# Side-chain replacements in an antibody Fv against a TfoX N-terminal domain-containing protein

The target is a TfoX N-terminal domain-containing protein from Bacteroidota.

Target sequence: MKISLLKAFFAKFNSKNYFMAYSTDLADRIRERLSEVAGIEVSEKKMFSGLSFLVNGKMCINVSHDNLMCRYDPDLEEEVSEKNGFLPMMMKGKQLKGYCYVEPAGFQKPDDFEYWIKICLEYNSIAKASKKK

Starting Fv, with heavy and light chains each numbered sequentially: VH: EVQLVQSGAEVKKPGESLKISCKGSGYNDNDLYLGWVRQMPGKGLEWMGMIHIYYGDTRYSPSFQGQVTISADKSITTAYLQWSSLKASDTAMYYCARISDFPDDDDDEPWGQGTLVTVSS VL: DIVMTQTPLSSPVTLGQPASISCRSSQSADDIFGFNSVSWLQQRPGQPPRLLIYKVDERASGVPDRFSGSGAGTDFTLKISRVEAEDVGVYYCMQGYDFTITFGGGTKVEIK

Modelled complex:
Amino acid sequence: MKISLLKAFFAKFNSKNYFMAYSTDLADRIRERLSEVAGIEVSEKKMFSGLSFLVNGKMCINVSHDNLMCRYDPDLEEEVSEKNGFLPMMMKGKQLKGYCYVEPAGFQKPDDFEYWIKICLEYNSIAKASKKK
Amino acid sequence: EVQLVQSGAEVKKPGESLKISCKGSGYNDNDLYLGWVRQMPGKGLEWMGMIHIYYGDTRYSPSFQGQVTISADKSITTAYLQWSSLKASDTAMYYCARISDFPDDDDDEPWGQGTLVTVSS
Amino acid sequence: DIVMTQTPLSSPVTLGQPASISCRSSQSADDIFGFNSVSWLQQRPGQPPRLLIYKVDERASGVPDRFSGSGAGTDFTLKISRVEAEDVGVYYCMQGYDFTITFGGGTKVEIK
């Protein structure tokens, strides 16, 4: 298979947004970890620049480009905001407490990755369900 | 308070290049998409494409792929829509709008005020 | 791409009477876990579009309660319970599924 044929193929599919805007390796890592959790139902939803993991019908943890996007108990904001790689989620000039991004430095180590997964799963059990789209 | 402010109206001749802008103010969003919408005189709305201000990834409507270039300058929170060679059929009002990827974003999604582009010989 | 088909194209209405606008998607734009929510826009004469309804039935900030949205699956409706002079304009349904955003063709509401 020639490289030039692959380039022509991708040019033909450009109108369908063939290129993913997010880390598929990170998505696979989350998918594998969630599959190990007993008693939950996981679904996935594509976003413009990411992939959302819904647990029991509620948004739990997402991939946004190379970052985690986490939903956690707002009462944990002080603890969470001190973690390496934490970025507050800013929307329309305001911080959305209980939401953040985590840069790769904050989840490369297994213990760090587990921290984020755990707090997202813990909050998920009491989180408000996403409204139907 | 957030707003989108577009560049002023343009009068051009066929074959000329043009770059129009949409500047967001009050935004400090991590995940900010700005999209472009065309409205030809007396016609409906057509989505042209969008760009992530900070990452630069773009999405084009199939009808506009290869016809325009969408770009951004993240240092001034500005998206651009650009033609290398304008046609009379490019005469239209062009709007920009914020597009959200985040669930539960409630809203009041302000549009830009519009940029009228007139292309005539 | 999902095609959004709007009816009617024009809705002349007597002041104080209701108006109803339908929008049908070519395939389901609803997912109770997803992002792709039907919205309704209002464009008054000479103005940019503005959001009226998002997530099928949620009114945007500052939108009067005479506007309501409903629907599921592929069929969606915008209702104006009592049309006022300021409601004159063109109304669009909108959706964003699978990397694209599409608009309905528009419905012109006017006073007869």

All structures and binding outcomes here are computed predictions, and none is measured in an assay.

## 1. Heavy S100N

Heavy S100, in CDR-H3, only grazes target M91. S100N yields a binder predicted to grip the target less firmly than the parent sequence, meaning the best design so far. The mutant has no reliable pose, so contacts cannot explain the loss, and serine stays.

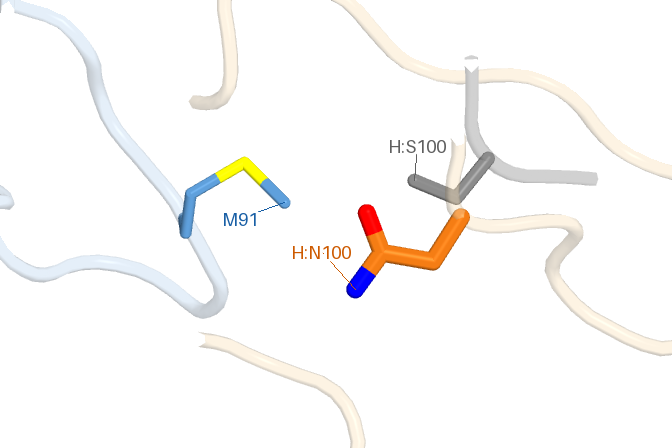
Heavy S100N beside target M91, with the old side chain gray, the new one orange and the target blue. Throughout, dashed lines are the polar contacts of just the one model drawn; a bond that most other predictions lack is treated as absent in the text.

## 2. Heavy S100L

Heavy S100L puts a hydrophobic side chain at the same spot near target M91. Predicted binding is weakened relative to the parent sequence, which is retained. The pose is again uncertain, but asparagine and leucine are both larger than serine, so space may be limited here.

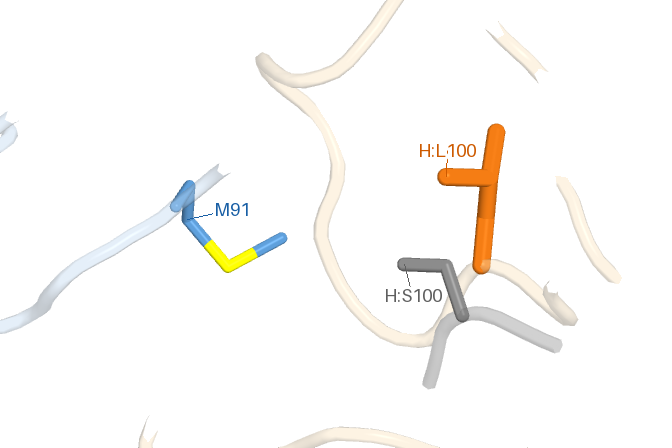
Heavy S100L beside target M91.

## 3. Heavy D29S + light D30M

Heavy D29, in CDR-H1, lies against target M90 and M91 and hydrogen-bonds to the target K92 backbone. Light D30, in CDR-L1, has no consistent contact. Our model estimates that the pair greatly diminishes binding, and it is dropped. No dependable pose emerges. Losing the backbone bond is a plausible cause, although the replacements are not separated.

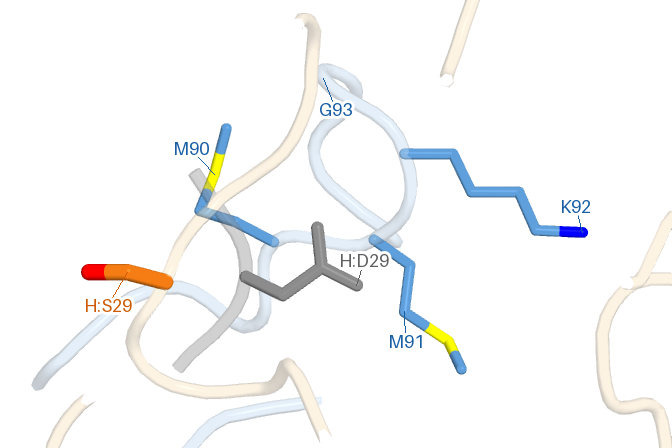
Heavy D29S laid onto the earlier pose, with target M90, M91, K92 and G93.

## 4. Heavy D29F + light E58N

Phenylalanine replaces heavy D29, the partner of the target K92 backbone, while light E58 in CDR-L2, which lacks a stable contact, loses its charge. Per the model, binding moves sharply downward, so the parent sequence stands. The mutant cannot be placed reliably. Phenylalanine offers no side-chain hydrogen bond, which may matter, but light E58N could also contribute.

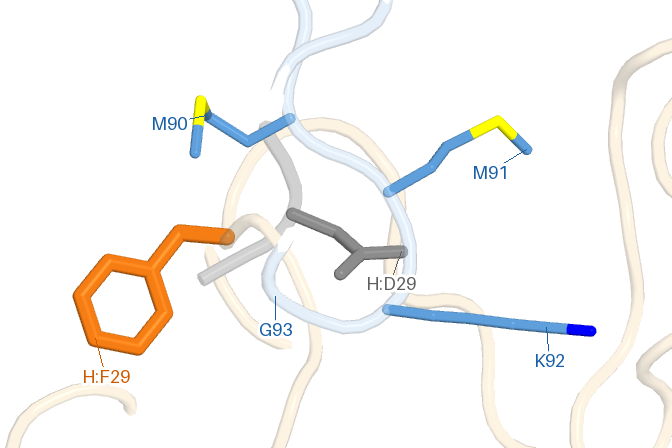
Heavy D29F laid onto the earlier pose, with target M90 through G93.

## 5. Heavy Y55K + heavy D101Y

Heavy Y55, in CDR-H2, rests on target H65. Heavy D101, in CDR-H3, contacts target M47 and F48, hydrogen-bonding to the F48 and S49 backbone and the S49 side chain. Versus the parent sequence, this mutant is predicted to be the weaker binder and is set aside. Its pose is unresolved, though tyrosine may fit poorly where a small carboxylate meets the backbone.

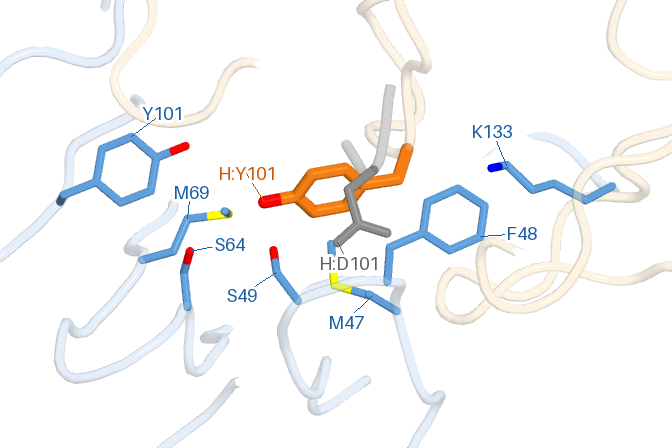
Heavy D101Y laid onto the earlier pose, with target residues including M47, F48 and S49.

## 6. Light G34F

Light G34, in CDR-L1, makes marginal contact with target K45. The computed result for G34F is a gain in binding over the parent sequence, and the replacement is carried forward. The new ring only brushes target K132, so direct contacts do not explain the gain. Replacing a flexible glycine might steady the loop.

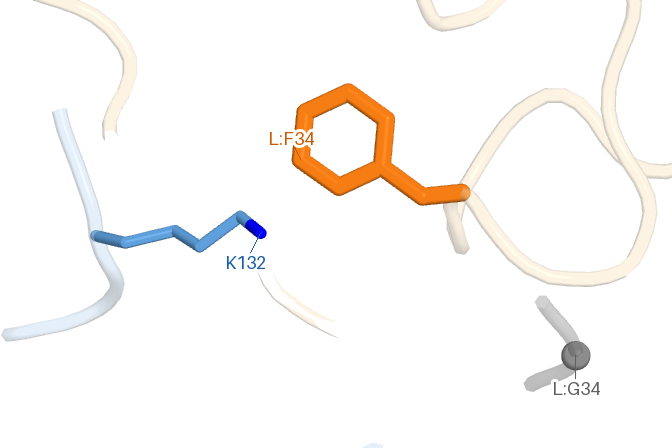
Light G34F near target K132, with the old binder laid onto the new pose.

## 7. Light I101V

Light I101, in CDR-L3, packs against target F48. I101V yields a binder expected to hold the target less firmly than the parent sequence, so isoleucine remains. Valine scarcely reaches F48. The shorter side chain probably loosens packing around that ring, a cost not offset by new contacts from light K55 to target K131 and light F99 to target F19.

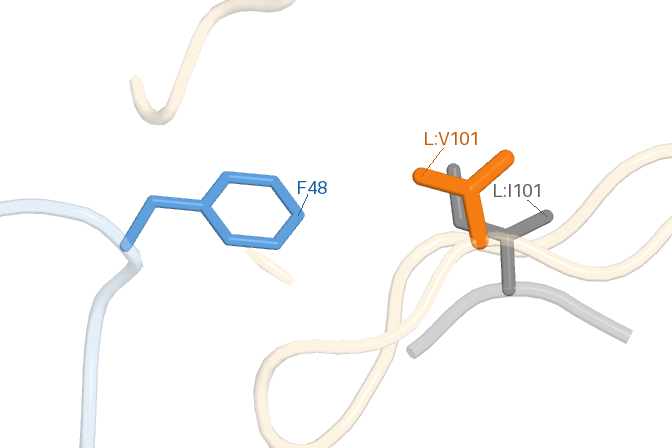
Light I101V beside target F48.

## 8. Heavy F102L

Heavy F102, in CDR-H3, sits among target M59, M69 and M91. With leucine, predicted binding is essentially unchanged, and the parent sequence is kept. Leucine retains M69 and M91 but not M59, while heavy P103 gains contact with target Y99. This methionine-rich patch appears to accept either hydrophobic side chain.

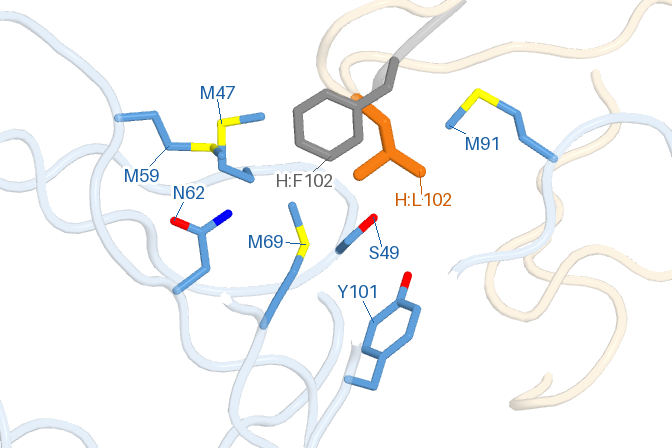
Heavy F102L among target residues including M59, M69 and M91.

## 9. Heavy N30D

Heavy N30, in CDR-H1, hydrogen-bonds to the backbone of target P88 and M90 and leans on target Y101. Our model estimates that N30D severely diminishes binding, and it is discarded. Aspartate only skims those residues. Although similar in shape to asparagine, it lacks the amide that donates hydrogen bonds to backbone carbonyls, which likely explains the loss.

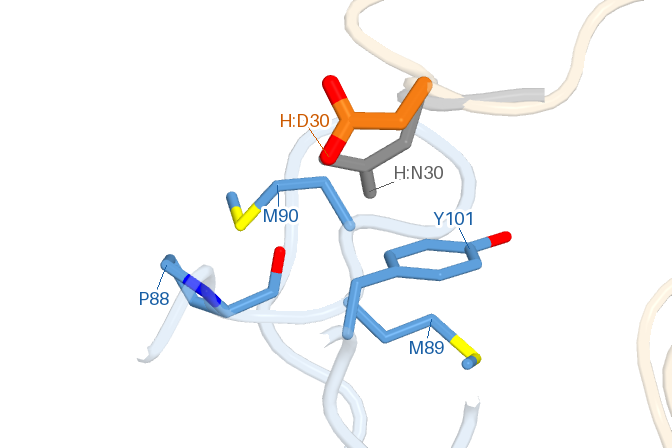
Heavy N30D with target P88, M89, M90 and Y101.

## 10. Light D31R + light E58D

Neither light D31 in CDR-L1 nor light E58 in CDR-L2 holds a steady contact in the current parent sequence. Per the model, binding moves upward, and both replacements are adopted. Light D58 forms a salt bridge with target K131, light R31 finds no stable partner, and light F33 gains contact with target S52. The shorter acid may be better placed for the lysine, but neither replacement is tested alone.

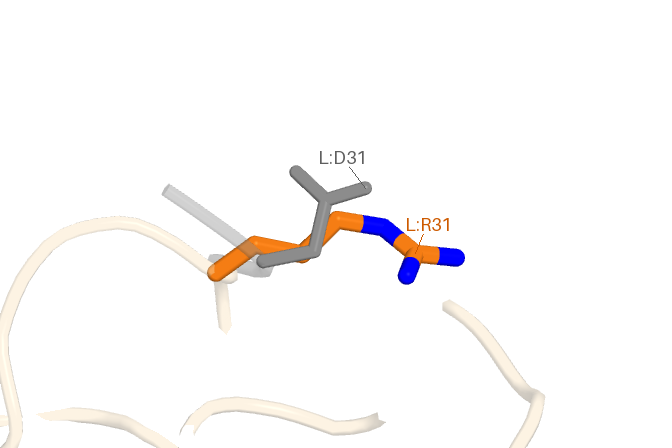
Light D31R, with no target residue close enough to be drawn.

## 11. Light F35W

Light F35, in CDR-L1, touches target K46, M47 and F48. The F35W mutant is predicted to be about as good a binder as the parent sequence and is not adopted. Tryptophan keeps only the F48 contact, while heavy Y33 and heavy D57 gain hydrogen bonds to target S49. Gains and losses may roughly cancel.

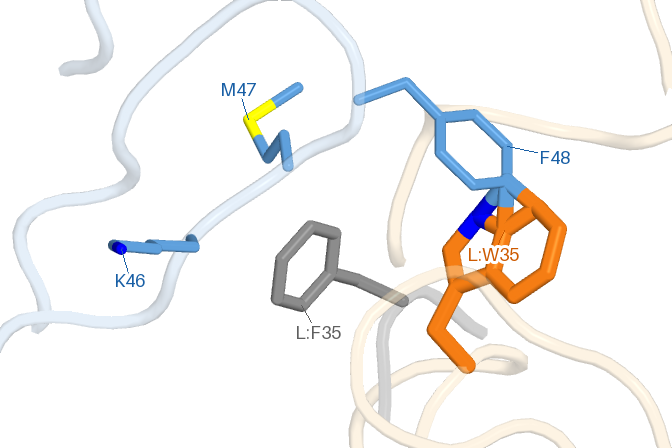
Light F35W with target K46, M47 and F48.

## 12. Heavy D101K

Heavy D101K reverses the charge of a residue that lies against target M47 and F48 and hydrogen-bonds to the F48 backbone. The computed result is a large loss of binding, so aspartate stays. Lysine keeps only the M47 contact, and heavy I99 also parts from target F48. Lysine cannot accept a hydrogen bond from a backbone amide. Together with the earlier mutant containing D101Y, this suggests a need for a compact acceptor.

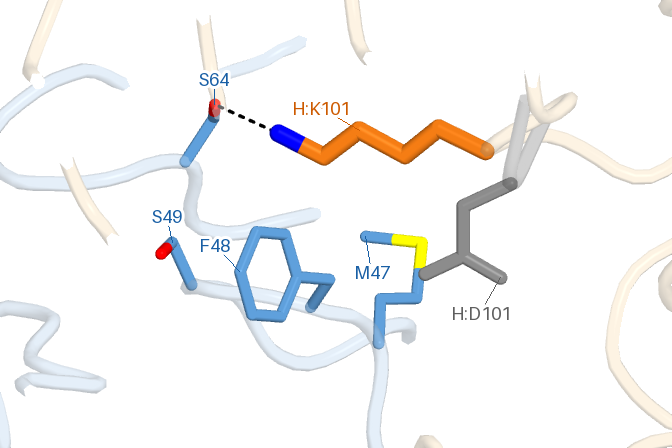
Heavy D101K with target M47, F48, S49 and S64.

## 13. Heavy Y55K

Heavy Y55, resting on target H65, is now replaced alone. Y55K yields a binder predicted to grip more firmly, and it becomes the parent sequence. Lysine touches target M20 as well as H65. Heavy D31 takes over hydrogen bonding to H65 from heavy D57, and heavy Y33 gains contacts with target F19 and S49. A flexible side chain may let these neighbors settle better. The result also points to heavy D101Y as the likely liability in mutant 5, although the background differs.

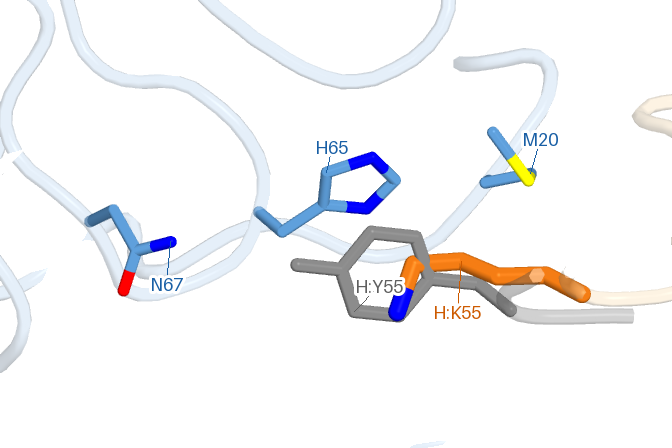
Heavy Y55K with target M20, H65 and N67.

## 14. Heavy N28I + light F33D

Heavy N28, in CDR-H1, contacts target M90 and G93 and hydrogen-bonds to the G93 backbone. Light F33, in CDR-L1, covers target K45, S52 and L54. Predicted binding is greatly weakened relative to the parent sequence, and the pair is rejected. In a shifted pose, heavy I28 keeps the packing without the hydrogen bond, while light D33 makes only a main-chain bond to target K46. Losing either the amide or the ring could be responsible.

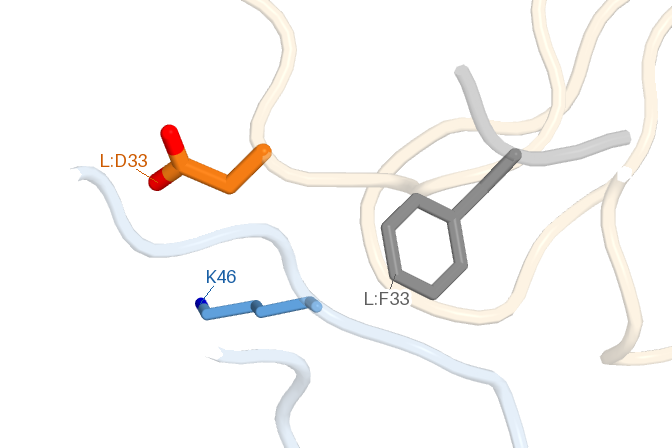
Light F33D near target K46, with the old binder laid onto the new pose.

## 15. Heavy Y33E + heavy D57G

Heavy Y33, in CDR-H1, meets target F19 and F48 and hydrogen-bonds to target S49. Heavy D57, in CDR-H2, touches target M20. Our model estimates that the pair sharply diminishes binding, and neither replacement is kept. No trustworthy pose is available. A charge beside the aromatic rings is probably unfavorable, and glycine may also loosen CDR-H2.

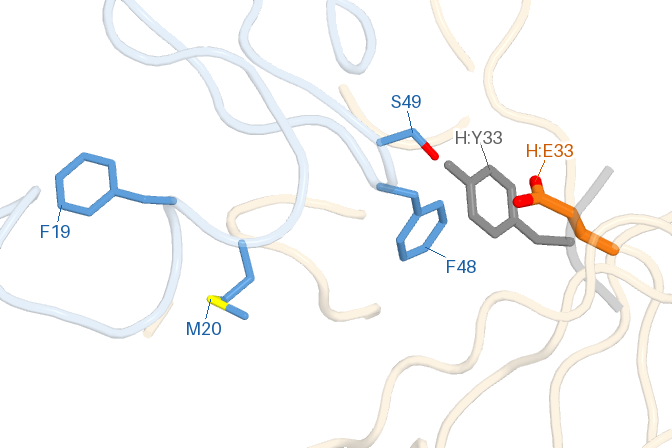
Heavy Y33E with target F19, M20, F48 and S49.

## 16. Heavy N28I + heavy H52N

Heavy N28, which contacts target M90 and bonds to the G93 backbone, is replaced together with heavy H52, a CDR-H2 residue lying against target M20. Per the model, binding moves downward, leaving the parent sequence in place. Heavy I28 retains only packing against target G93, and heavy N52 leaves M20 and merely grazes target H65. Both N28I mutants lose the same hydrogen bond, which suggests it matters, but neither isolates its effect.

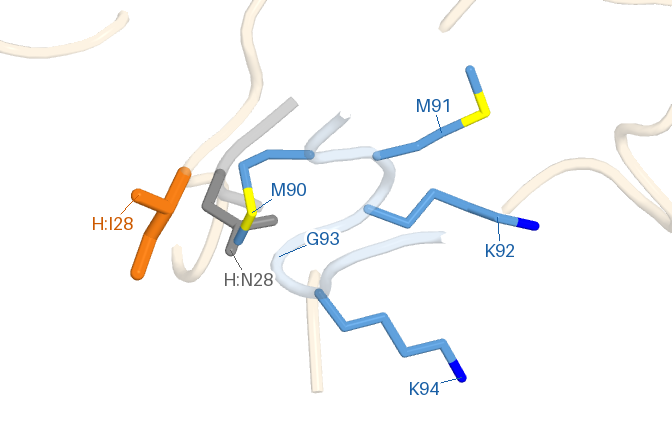
Heavy N28I with target M90 through K94.

## 17. Heavy D29Y + light V38L

Heavy D29 contacts target M91 and hydrogen-bonds to the target K92 backbone, whereas light V38, in CDR-L1, has no lasting contact. Versus the parent sequence, this mutant is predicted to be a much weaker binder and is dropped. Neither new residue engages the target, the pose shifts, and heavy N30 loses its main-chain bond to target M90. Every mutant replacing heavy D29 fares far worse, implicating that position, though each carries a second replacement.

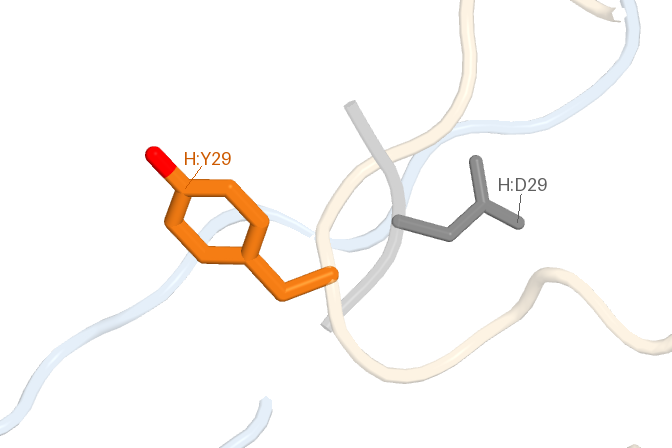
Heavy D29Y, with the old binder laid onto the new pose and no target residue near enough to be drawn.

## Final design and target preferences

The best design is mutant 13, which carries heavy Y55K + light D31R + light G34F + light E58D. It is predicted to bind far better than the starting Fv, and its interface is modelled with confidence.

Final sequence: VH: EVQLVQSGAEVKKPGESLKISCKGSGYNDNDLYLGWVRQMPGKGLEWMGMIHIYKGDTRYSPSFQGQVTISADKSITTAYLQWSSLKASDTAMYYCARISDFPDDDDDEPWGQGTLVTVSS VL: DIVMTQTPLSSPVTLGQPASISCRSSQSADRIFFFNSVSWLQQRPGQPPRLLIYKVDDRASGVPDRFSGSGAGTDFTLKISRVEAEDVGVYYCMQGYDFTITFGGGTKVEIK

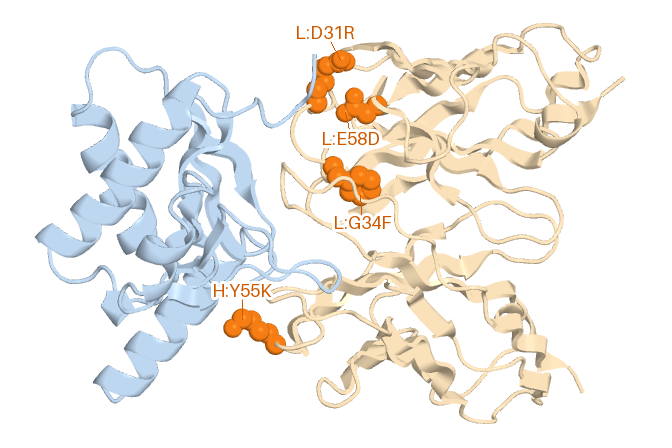
The final complex, with the target pale blue, the binder pale orange and side chains that differ from the start as orange spheres.

The predictions favor short polar side chains matched to the target's backbone. The clearest cases are an amide donor at heavy N30, for target P88 and M90, and a carboxylate acceptor at heavy D101, for target F48. Paired replacements suggest similar roles for heavy N28 and heavy D29 along target G93 and K92.

They also favor hydrophobic cover for target F48, supplied in part by heavy Y33 and light F35, with isoleucine preferred to valine at light 101. Light 35 accepts phenylalanine or tryptophan, and heavy 102 accepts phenylalanine or leucine against the target's methionines. Around this core, the preferred residues are lysine at heavy 55 beside target M20 and H65, phenylalanine at light 34, and the light R31 + light D58 pair, whose aspartate bridges to target K131.

The predictions disfavor an acid at heavy 30, lysine at heavy 101 and larger side chains at heavy 100. With less certainty, they also argue against replacing heavy D29 or exchanging the rings of heavy Y33 and light F33 for acids.